Minibinder design against a DUF3572 domain-containing protein from Alphaproteobacteria

Target sequence: MNNHQAENIAIAALQYIAAHETYFDHFLASSGMEAEQIKHAITTVDFQISILDFICLDESLLLSFCQTAEIEPAEPYKAFQYLSYHN

Starting binder sequence: MPSRSDVRRPLQDALALLIEARAAASAGDEERFERFSRKVDRALDEVEALLEPFRPATPDDRDAAIELAQFLRQYAFLRRQARRLRRRRR

Predicted complex (target, then binder):
Amino acid sequence: MNNHQAENIAIAALQYIAAHETYFDHFLASSGMEAEQIKHAITTVDFQISILDFICLDESLLLSFCQTAEIEPAEPYKAFQYLSYHN
Amino acid sequence: MPSRSDVRRPLQDALALLIEARAAASAGDEERFERFSRKVDRALDEVEALLEPFRPATPDDRDAAIELAQFLRQYAFLRRQARRLRRRRR
Repeated sequence: MNNHQAENIAIAALQYIAAHETYFDHFLASSGMEAEQIKHAITTVDFQISILDFICLDESLLLSFCQTAEIEPAEPYKAFQYLSYHN
Repeated sequence: MPSRSDVRRPLQDALALLIEARAAASAGDEERFERFSRKVDRALDEVEALLEPFRPATPDDRDAAIELAQFLRQYAFLRRQARRLRRRRR
């Protein structure tokens, strides 16, 4: 796992969550954000960590994301740990 | 020729613009919806142009090949979401 791989997984997770209105609304509510703030937050490590945290807490969401993204189910958690440790 | 890392920023921009277009649609803001929808199209056209030189070739590096495949899937997914959003708004 490296920084680029972890960031790419975080952004793919956001892309997946944003495509599903119920999950996206829940994420915004839990993070205290408005949709208009995402363009400024999207490149920040703290935001990327929060996306990975959110998706890893819901097993069904996590597994459906990993299947769609064609990555191993353990990868989002590894990305979460990597970004949390190195930032 | 652009590097694979050059694709990451335009993909992120396209995603953020799509999120804003969806928010405008939910708010019933027709003018903002149309403005951001056009921005999404332009951003995805840029991503497509950056990805096109890589489509006929597979990178020798395994990690590079995986990353490219991820970018291609992300691009395709965003195109589909943009189309779905337009159909819902009519």

Every structure and outcome described here is a computational prediction, and none has been measured.

1. The first design makes the edit R22K in the binder's first helix, where Arg22 rests against the target's Glu21. The predicted effect is strongly negative, and no reliable binding arrangement emerges. Lysine keeps the positive charge, so the old contact does little to explain a loss this large.

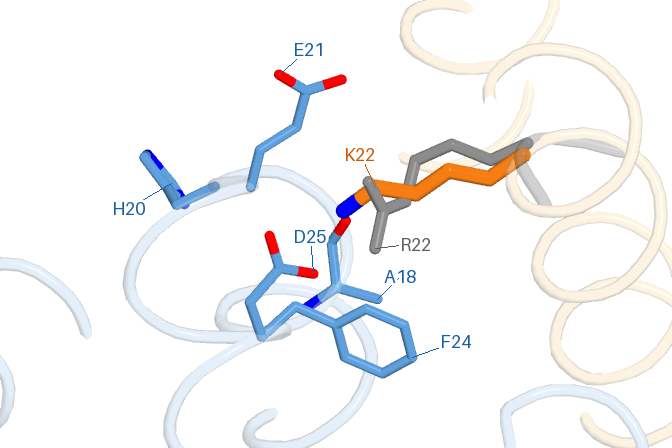
R22K overlaid on the earlier pose near target Ala18, Glu21 and Phe24, with the old side chain gray, the new one orange and target residues blue. The close-ups each come from a single predicted structure, whose polar contacts are dashed; some don't hold up in repeat predictions, and the text doesn't count them.

2. A16Q replaces a small residue of the first helix that lies against the target's Lys39. This is predicted to be very harmful, leaving the binder's placement uncertain. A polar amide may be a poor partner for the hydrocarbon stem of that lysine, where alanine offers a methyl group.

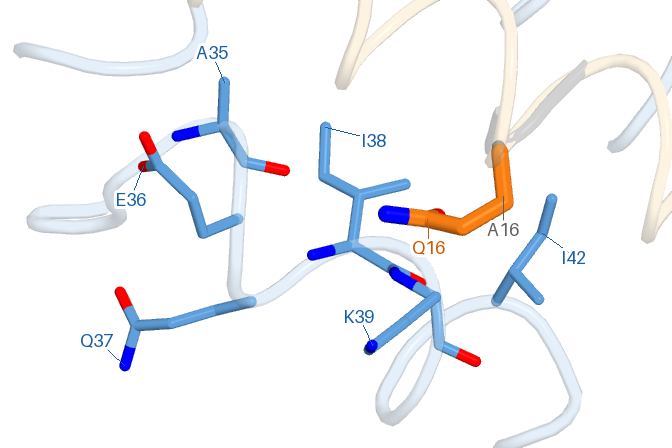
A16Q overlaid on the earlier pose near target Ile38, Lys39 and Ile42.

3. R22Q and R73Q remove two positive charges from the binder. Arg22 touches the target's Glu21, while Arg73, in the third helix, forms a salt bridge with target Glu70 and a hydrogen bond to the backbone of target Ala69. The result is a large predicted loss, with no dependable model of the complex. Weaker attraction to the two glutamates is a plausible cause, though the edits cannot be judged separately.

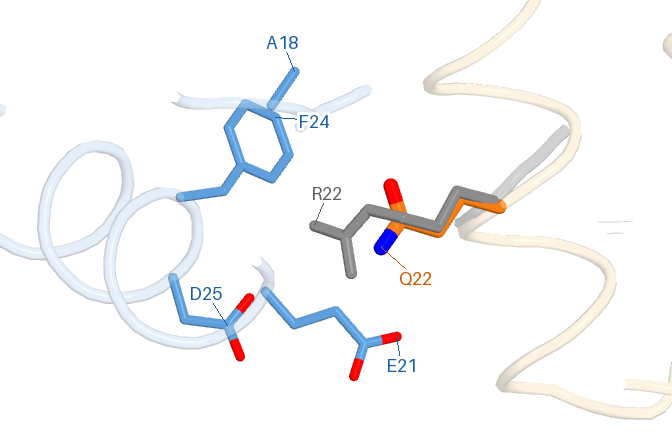
R22Q overlaid on the earlier pose near target Ala18, Glu21 and Asp25.

4. This design combines E20R and E67Y. The binder's Glu20 pairs with target Lys39 but also sits close to the like charge of target Glu36, and the binder's Glu67 hydrogen-bonds to target Asn8. By the score the design is far inferior, and its docking is unresolved. Reversing the charge at position 20 could trade one repulsion for another, and tyrosine may be too large to keep the bond to Asn8. Either could be responsible.

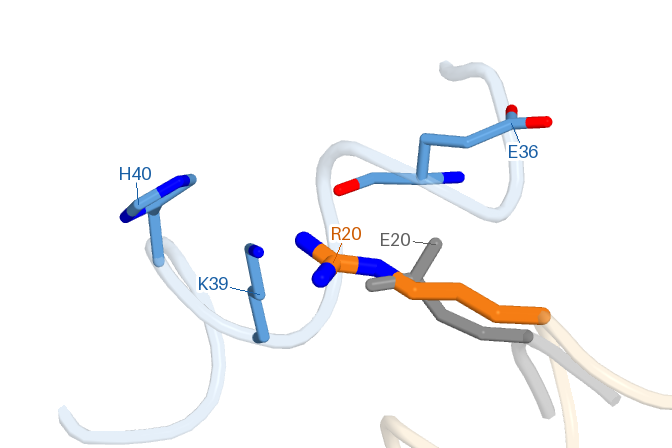
E20R overlaid on the earlier pose near target Glu36, Lys39 and His40.

5. Q74E and Q81Y both alter the binder's third helix. Gln74 lies against the target's Gln15 and makes a backbone hydrogen bond to it, and Gln81 touches the target's Ala19. Together the edits are predicted to be very harmful, and no trustworthy pose is found. The cause might be a charge placed among neutral residues, a ring crowding Ala19, or both.

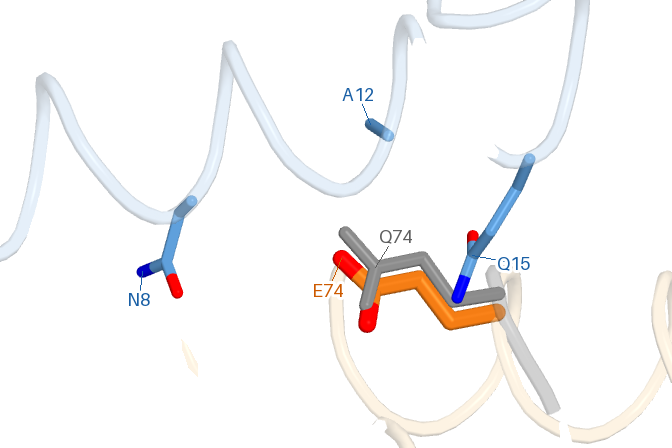
Q74E with target Asn8, Ala12 and Gln15.

6. Next come I19K and L78F. The binder's Ile19 nestles among the target's Leu14, Ala18, Phe24, Ala35 and Ile38, and the binder's Leu78 meets target Gln15. A large predicted loss follows, with the complex poorly defined. Burying a lysine in so hydrophobic a patch is the likelier problem, although the added bulk of phenylalanine may contribute.

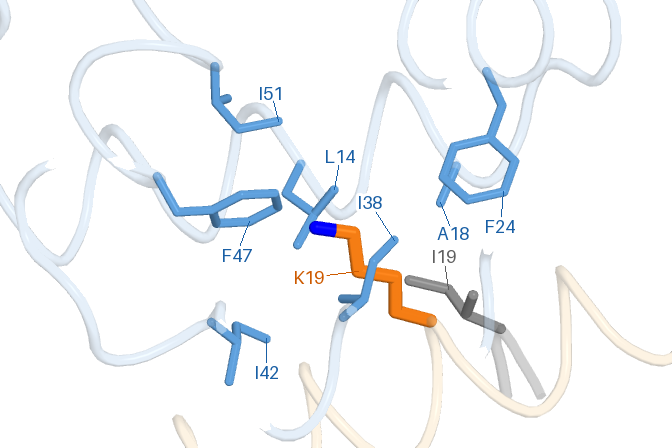
I19K overlaid on the earlier pose near target Leu14, Ala18, Phe24 and Ile38.

7. F71Q removes an aromatic ring in the binder's third helix that leans on the target's Asn8. The predicted effect is sharply negative, and the binder has no convincing position on the target. The ring may cover Asn8 or support the binder's own helices better than glutamine can, but this contact alone does not account for the size of the loss.

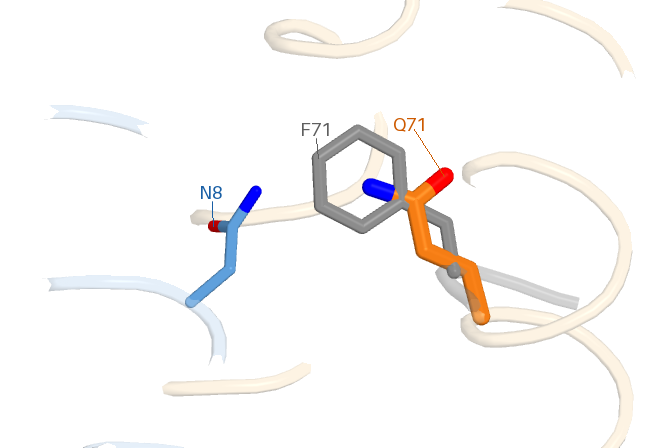
F71Q with target Asn8.

8. E67N shortens the binder side chain that hydrogen-bonds to target Asn8, and Q74Y enlarges the one beside target Gln15. The design is far inferior by the score and yields no reliable pose. Asparagine may fall short of its partner, or tyrosine may not fit against the target's first helix; the pairing hides which matters.

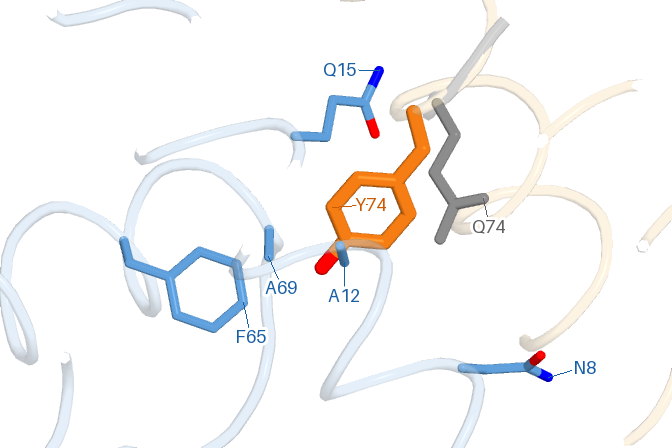
Q74Y overlaid on the earlier pose near target Asn8, Ala12 and Gln15.

9. R73K changes the binder arginine that packs and forms a salt bridge with target Glu70 while bonding to the backbone of target Ala69. This edit is predicted to be helpful and is carried forward in the best design so far. Lys73 retains the salt bridge and gives up the other contacts. That suggests the charge is the useful feature here, but it does not explain why lysine does better.

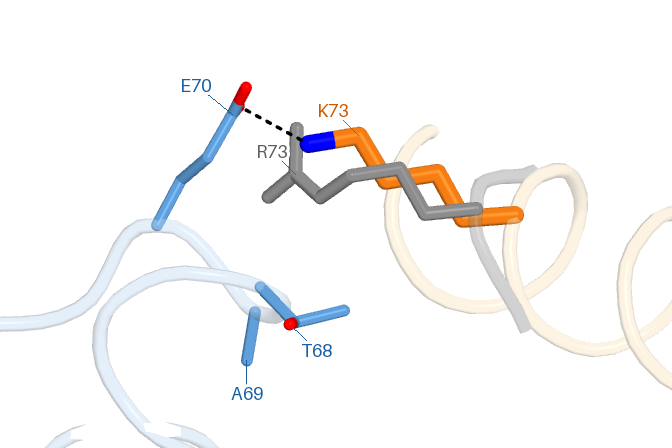
R73K with target Thr68, Ala69 and Glu70.

10. L15N and E20Y are added to the Lys73 design. The binder's Leu15 sits against target Leu14, Gln15 and Ile42, and its Glu20 touches target Glu36 and forms a salt bridge with target Lys39. The pair brings a large predicted loss, and the binding arrangement becomes uncertain. One edit makes a hydrophobic contact polar and the other removes a charge pair, so both are suspects.

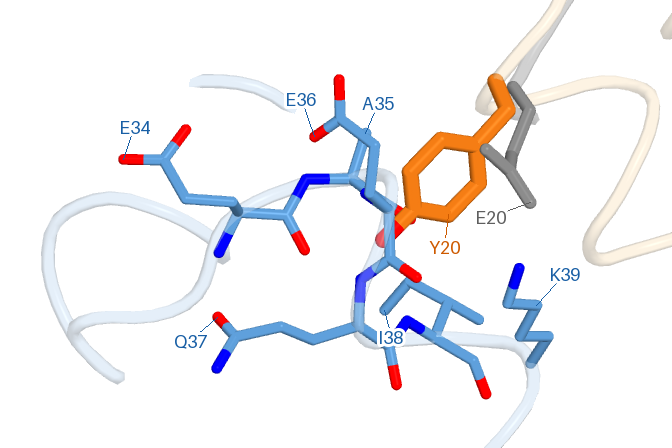
E20Y overlaid on the earlier pose near target Glu36 and Lys39.

11. R22K is tried with Lys73 in place, a setting in which the binder's Arg22 hydrogen-bonds to the backbone of target Ala18. It is predicted to be harmless, with no real gain, and the best design so far keeps arginine. Lys22 only grazes target Ala18 and Ala19. The backbone bond seems dispensable here, and the contrast with the first design suggests that this edit depends on its surroundings.

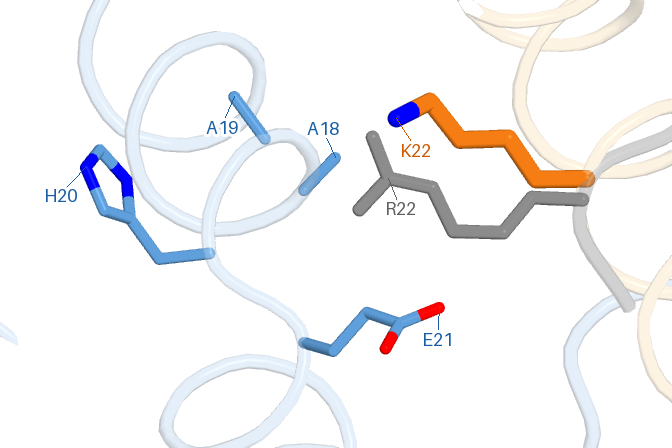
R22K with target Ala18, Ala19 and Glu21.

12. I19R, on its own, replaces the binder isoleucine that contacts target Leu14, Ala18, Phe24, Ala35 and Ile38. The predicted effect is strongly negative, and no credible complex results. This time the loss belongs to position 19 alone. Together with the earlier lysine design, it suggests that the hydrophobic patch cannot accommodate a long, positively charged side chain.

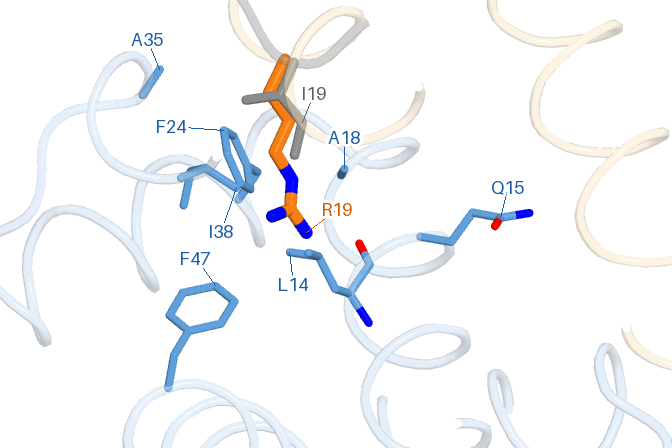
I19R overlaid on the earlier pose near target Leu14, Ala18, Phe24 and Ile38.

13. L18Y changes a leucine in the binder's first helix that has no consistent contact with the target. The design is superior by the score and becomes the best design so far, carrying Tyr18 and Lys73. The tyrosine reaches target Ala18. Elsewhere, the binder's Arg22 gains contact with target Glu21, while its Gln74 draws away from target Gln15. The larger ring probably helps by covering a small nonpolar residue that leucine does not steadily reach.

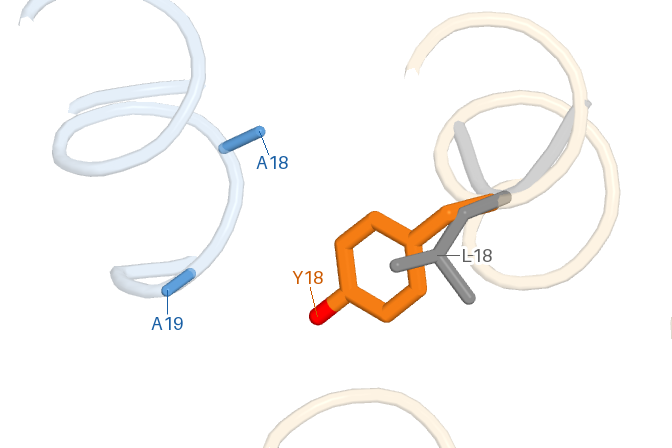
L18Y with target Ala18 and Ala19.

14. E67H replaces the binder glutamate that hydrogen-bonds to target Asn8. The outcome is a predicted loss, so Glu67 stays. His67 merely brushes the target's His4 and Asn8, and the hydrogen bond is gone. A flexible carboxylate appears better able to reach and accept that bond than a shorter, more rigid side chain, a reading that also fits the earlier paired designs with asparagine or tyrosine here.

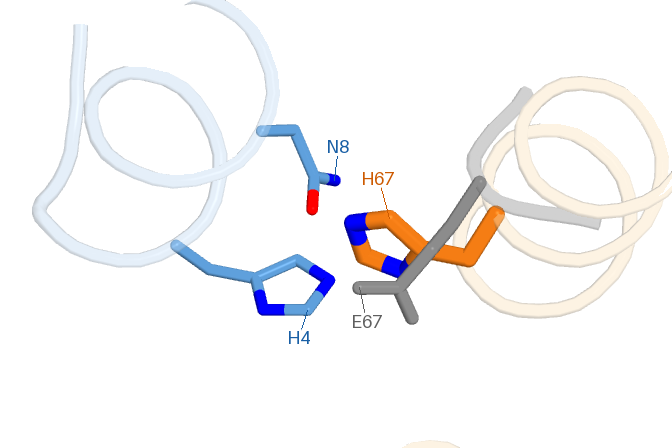
E67H with target His4 and Asn8.

15. R22K is now made beside Tyr18. The binder's Arg22 bonds to the backbone of target Ala18 and touches target Ala19 and Glu21. The predicted effect is neutral, and the edit is not carried forward. Lys22 lies against target Ala18 and Glu21 without the hydrogen bond. Keeping a positive charge near the glutamate may be enough in this setting.

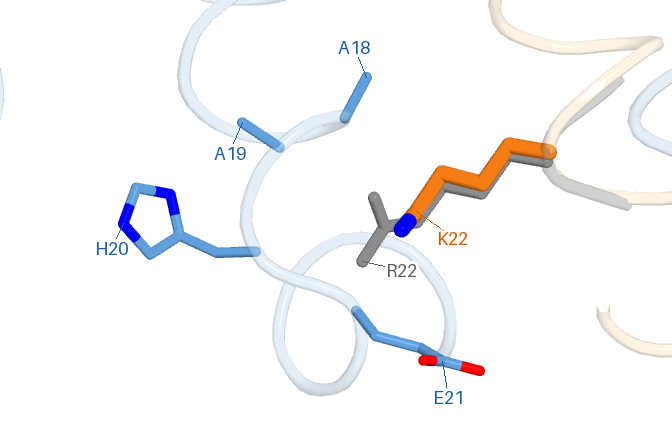
R22K with target Ala18, Ala19 and Glu21.

16. A16I and Q74N alter the binder's first and third helices together. Ala16 touches target Lys39, and Gln74 by now makes only glancing contact with target Asn8, Ala12 and Gln15. The combination is a predicted gain, and both edits join the best design so far. Ile16 contacts target Ile38, Lys39 and Ile42. Asn74 hydrogen-bonds to the backbone of target Asn8, sits against Ala12 and makes a backbone hydrogen bond to Gln15. The binder's Asp63 also gains bonds to target Gln5, and its Tyr18 reaches target Ala19. In exchange, binder Arg8, Leu15 and Ile19 lose contacts with target Asn8, Ile42 and Ala35, respectively. Isoleucine plausibly supplies the nonpolar surface that glutamine lacked at position 16, and a shorter amide may fit more snugly at position 74, but neither edit can be credited alone.

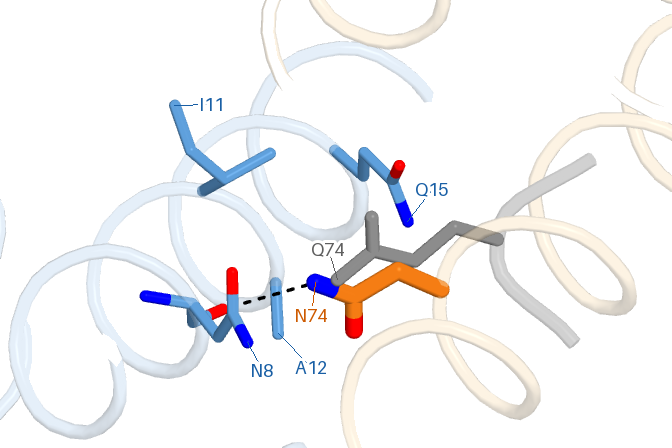
Q74N with target Asn8, Ala12 and Gln15.

17. R22K is applied with Ile16 and Asn74 present. Here the binder's Arg22 bonds to the backbone of target Ala18 and touches target Ala19. The edit is predicted to be harmful, and arginine is retained. Lys22 keeps only a packing contact with Ala18. Changes also appear far from the edit: binder Arg8 and Glu67 gain hydrogen bonds to target Asn8, while Asp63 and Glu67 lose backbone bonds to target Gln5 and Asn8, and Glu67 no longer packs against target His4. Arginine may help hold the binder's alignment, though its advantage varies between designs.

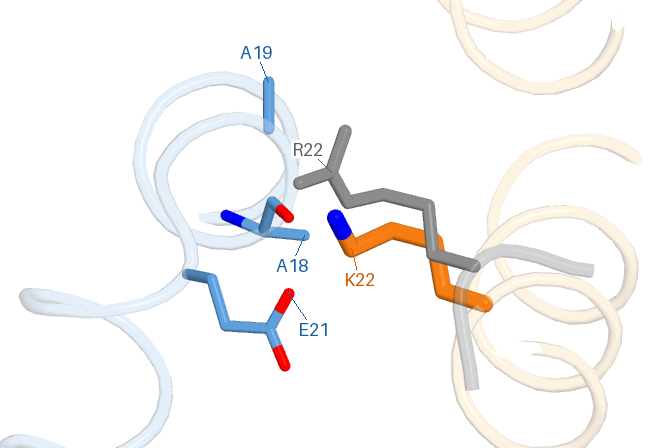
R22K with target Ala18, Ala19 and Glu21.

The best design overall is design 16, which carries A16I, L18Y, R73K and Q74N. It is far superior to the start by the score, and its interface is predicted with confidence.

Final binder sequence: MPSRSDVRRPLQDALILYIEARAAASAGDEERFERFSRKVDRALDEVEALLEPFRPATPDDRDAAIELAQFLKNYAFLRRQARRLRRRRR

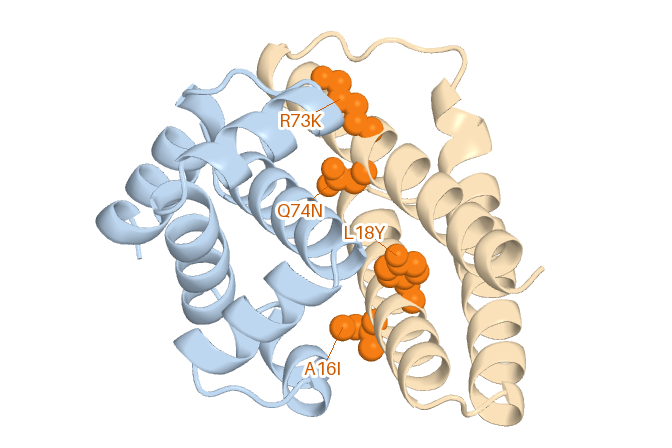
The whole final complex, with the target pale blue, the binder pale orange and the side chains that differ from the start as orange spheres.

Against this target, the predictions favor a hydrophobic face on the binder's first helix. Leu15 meets target Leu14 and Gln15, Ile16 covers target Ile38, Lys39 and Ile42, Tyr18 covers target Ala18 and Ala19, and Ile19 meets target Ala18 and Phe24. Just beyond them, Arg22 bonds to the target backbone, and lysine there is at best equal.

On the binder's third helix, the predictions favor polar side chains of suitable length: Glu67 by target His4 and Asn8, lysine at position 73, and asparagine at position 74, the last tested only alongside Ile16. In the final model, Lys73 bonds to the backbone of target Glu70 in place of the earlier salt bridge. Binder Arg8, Gln12, Asp63 and Phe77 also carry contacts, but are never varied.

The clearest substitutions to avoid in the binder are a positive charge at position 19, glutamine at position 16 or 71, and histidine at position 67. Designs that make position 15 polar, replace Glu20, remove the charges at positions 22 and 73, or put glutamate or tyrosine at position 74 also bring large predicted losses, but those warnings are less certain because the edits come in pairs.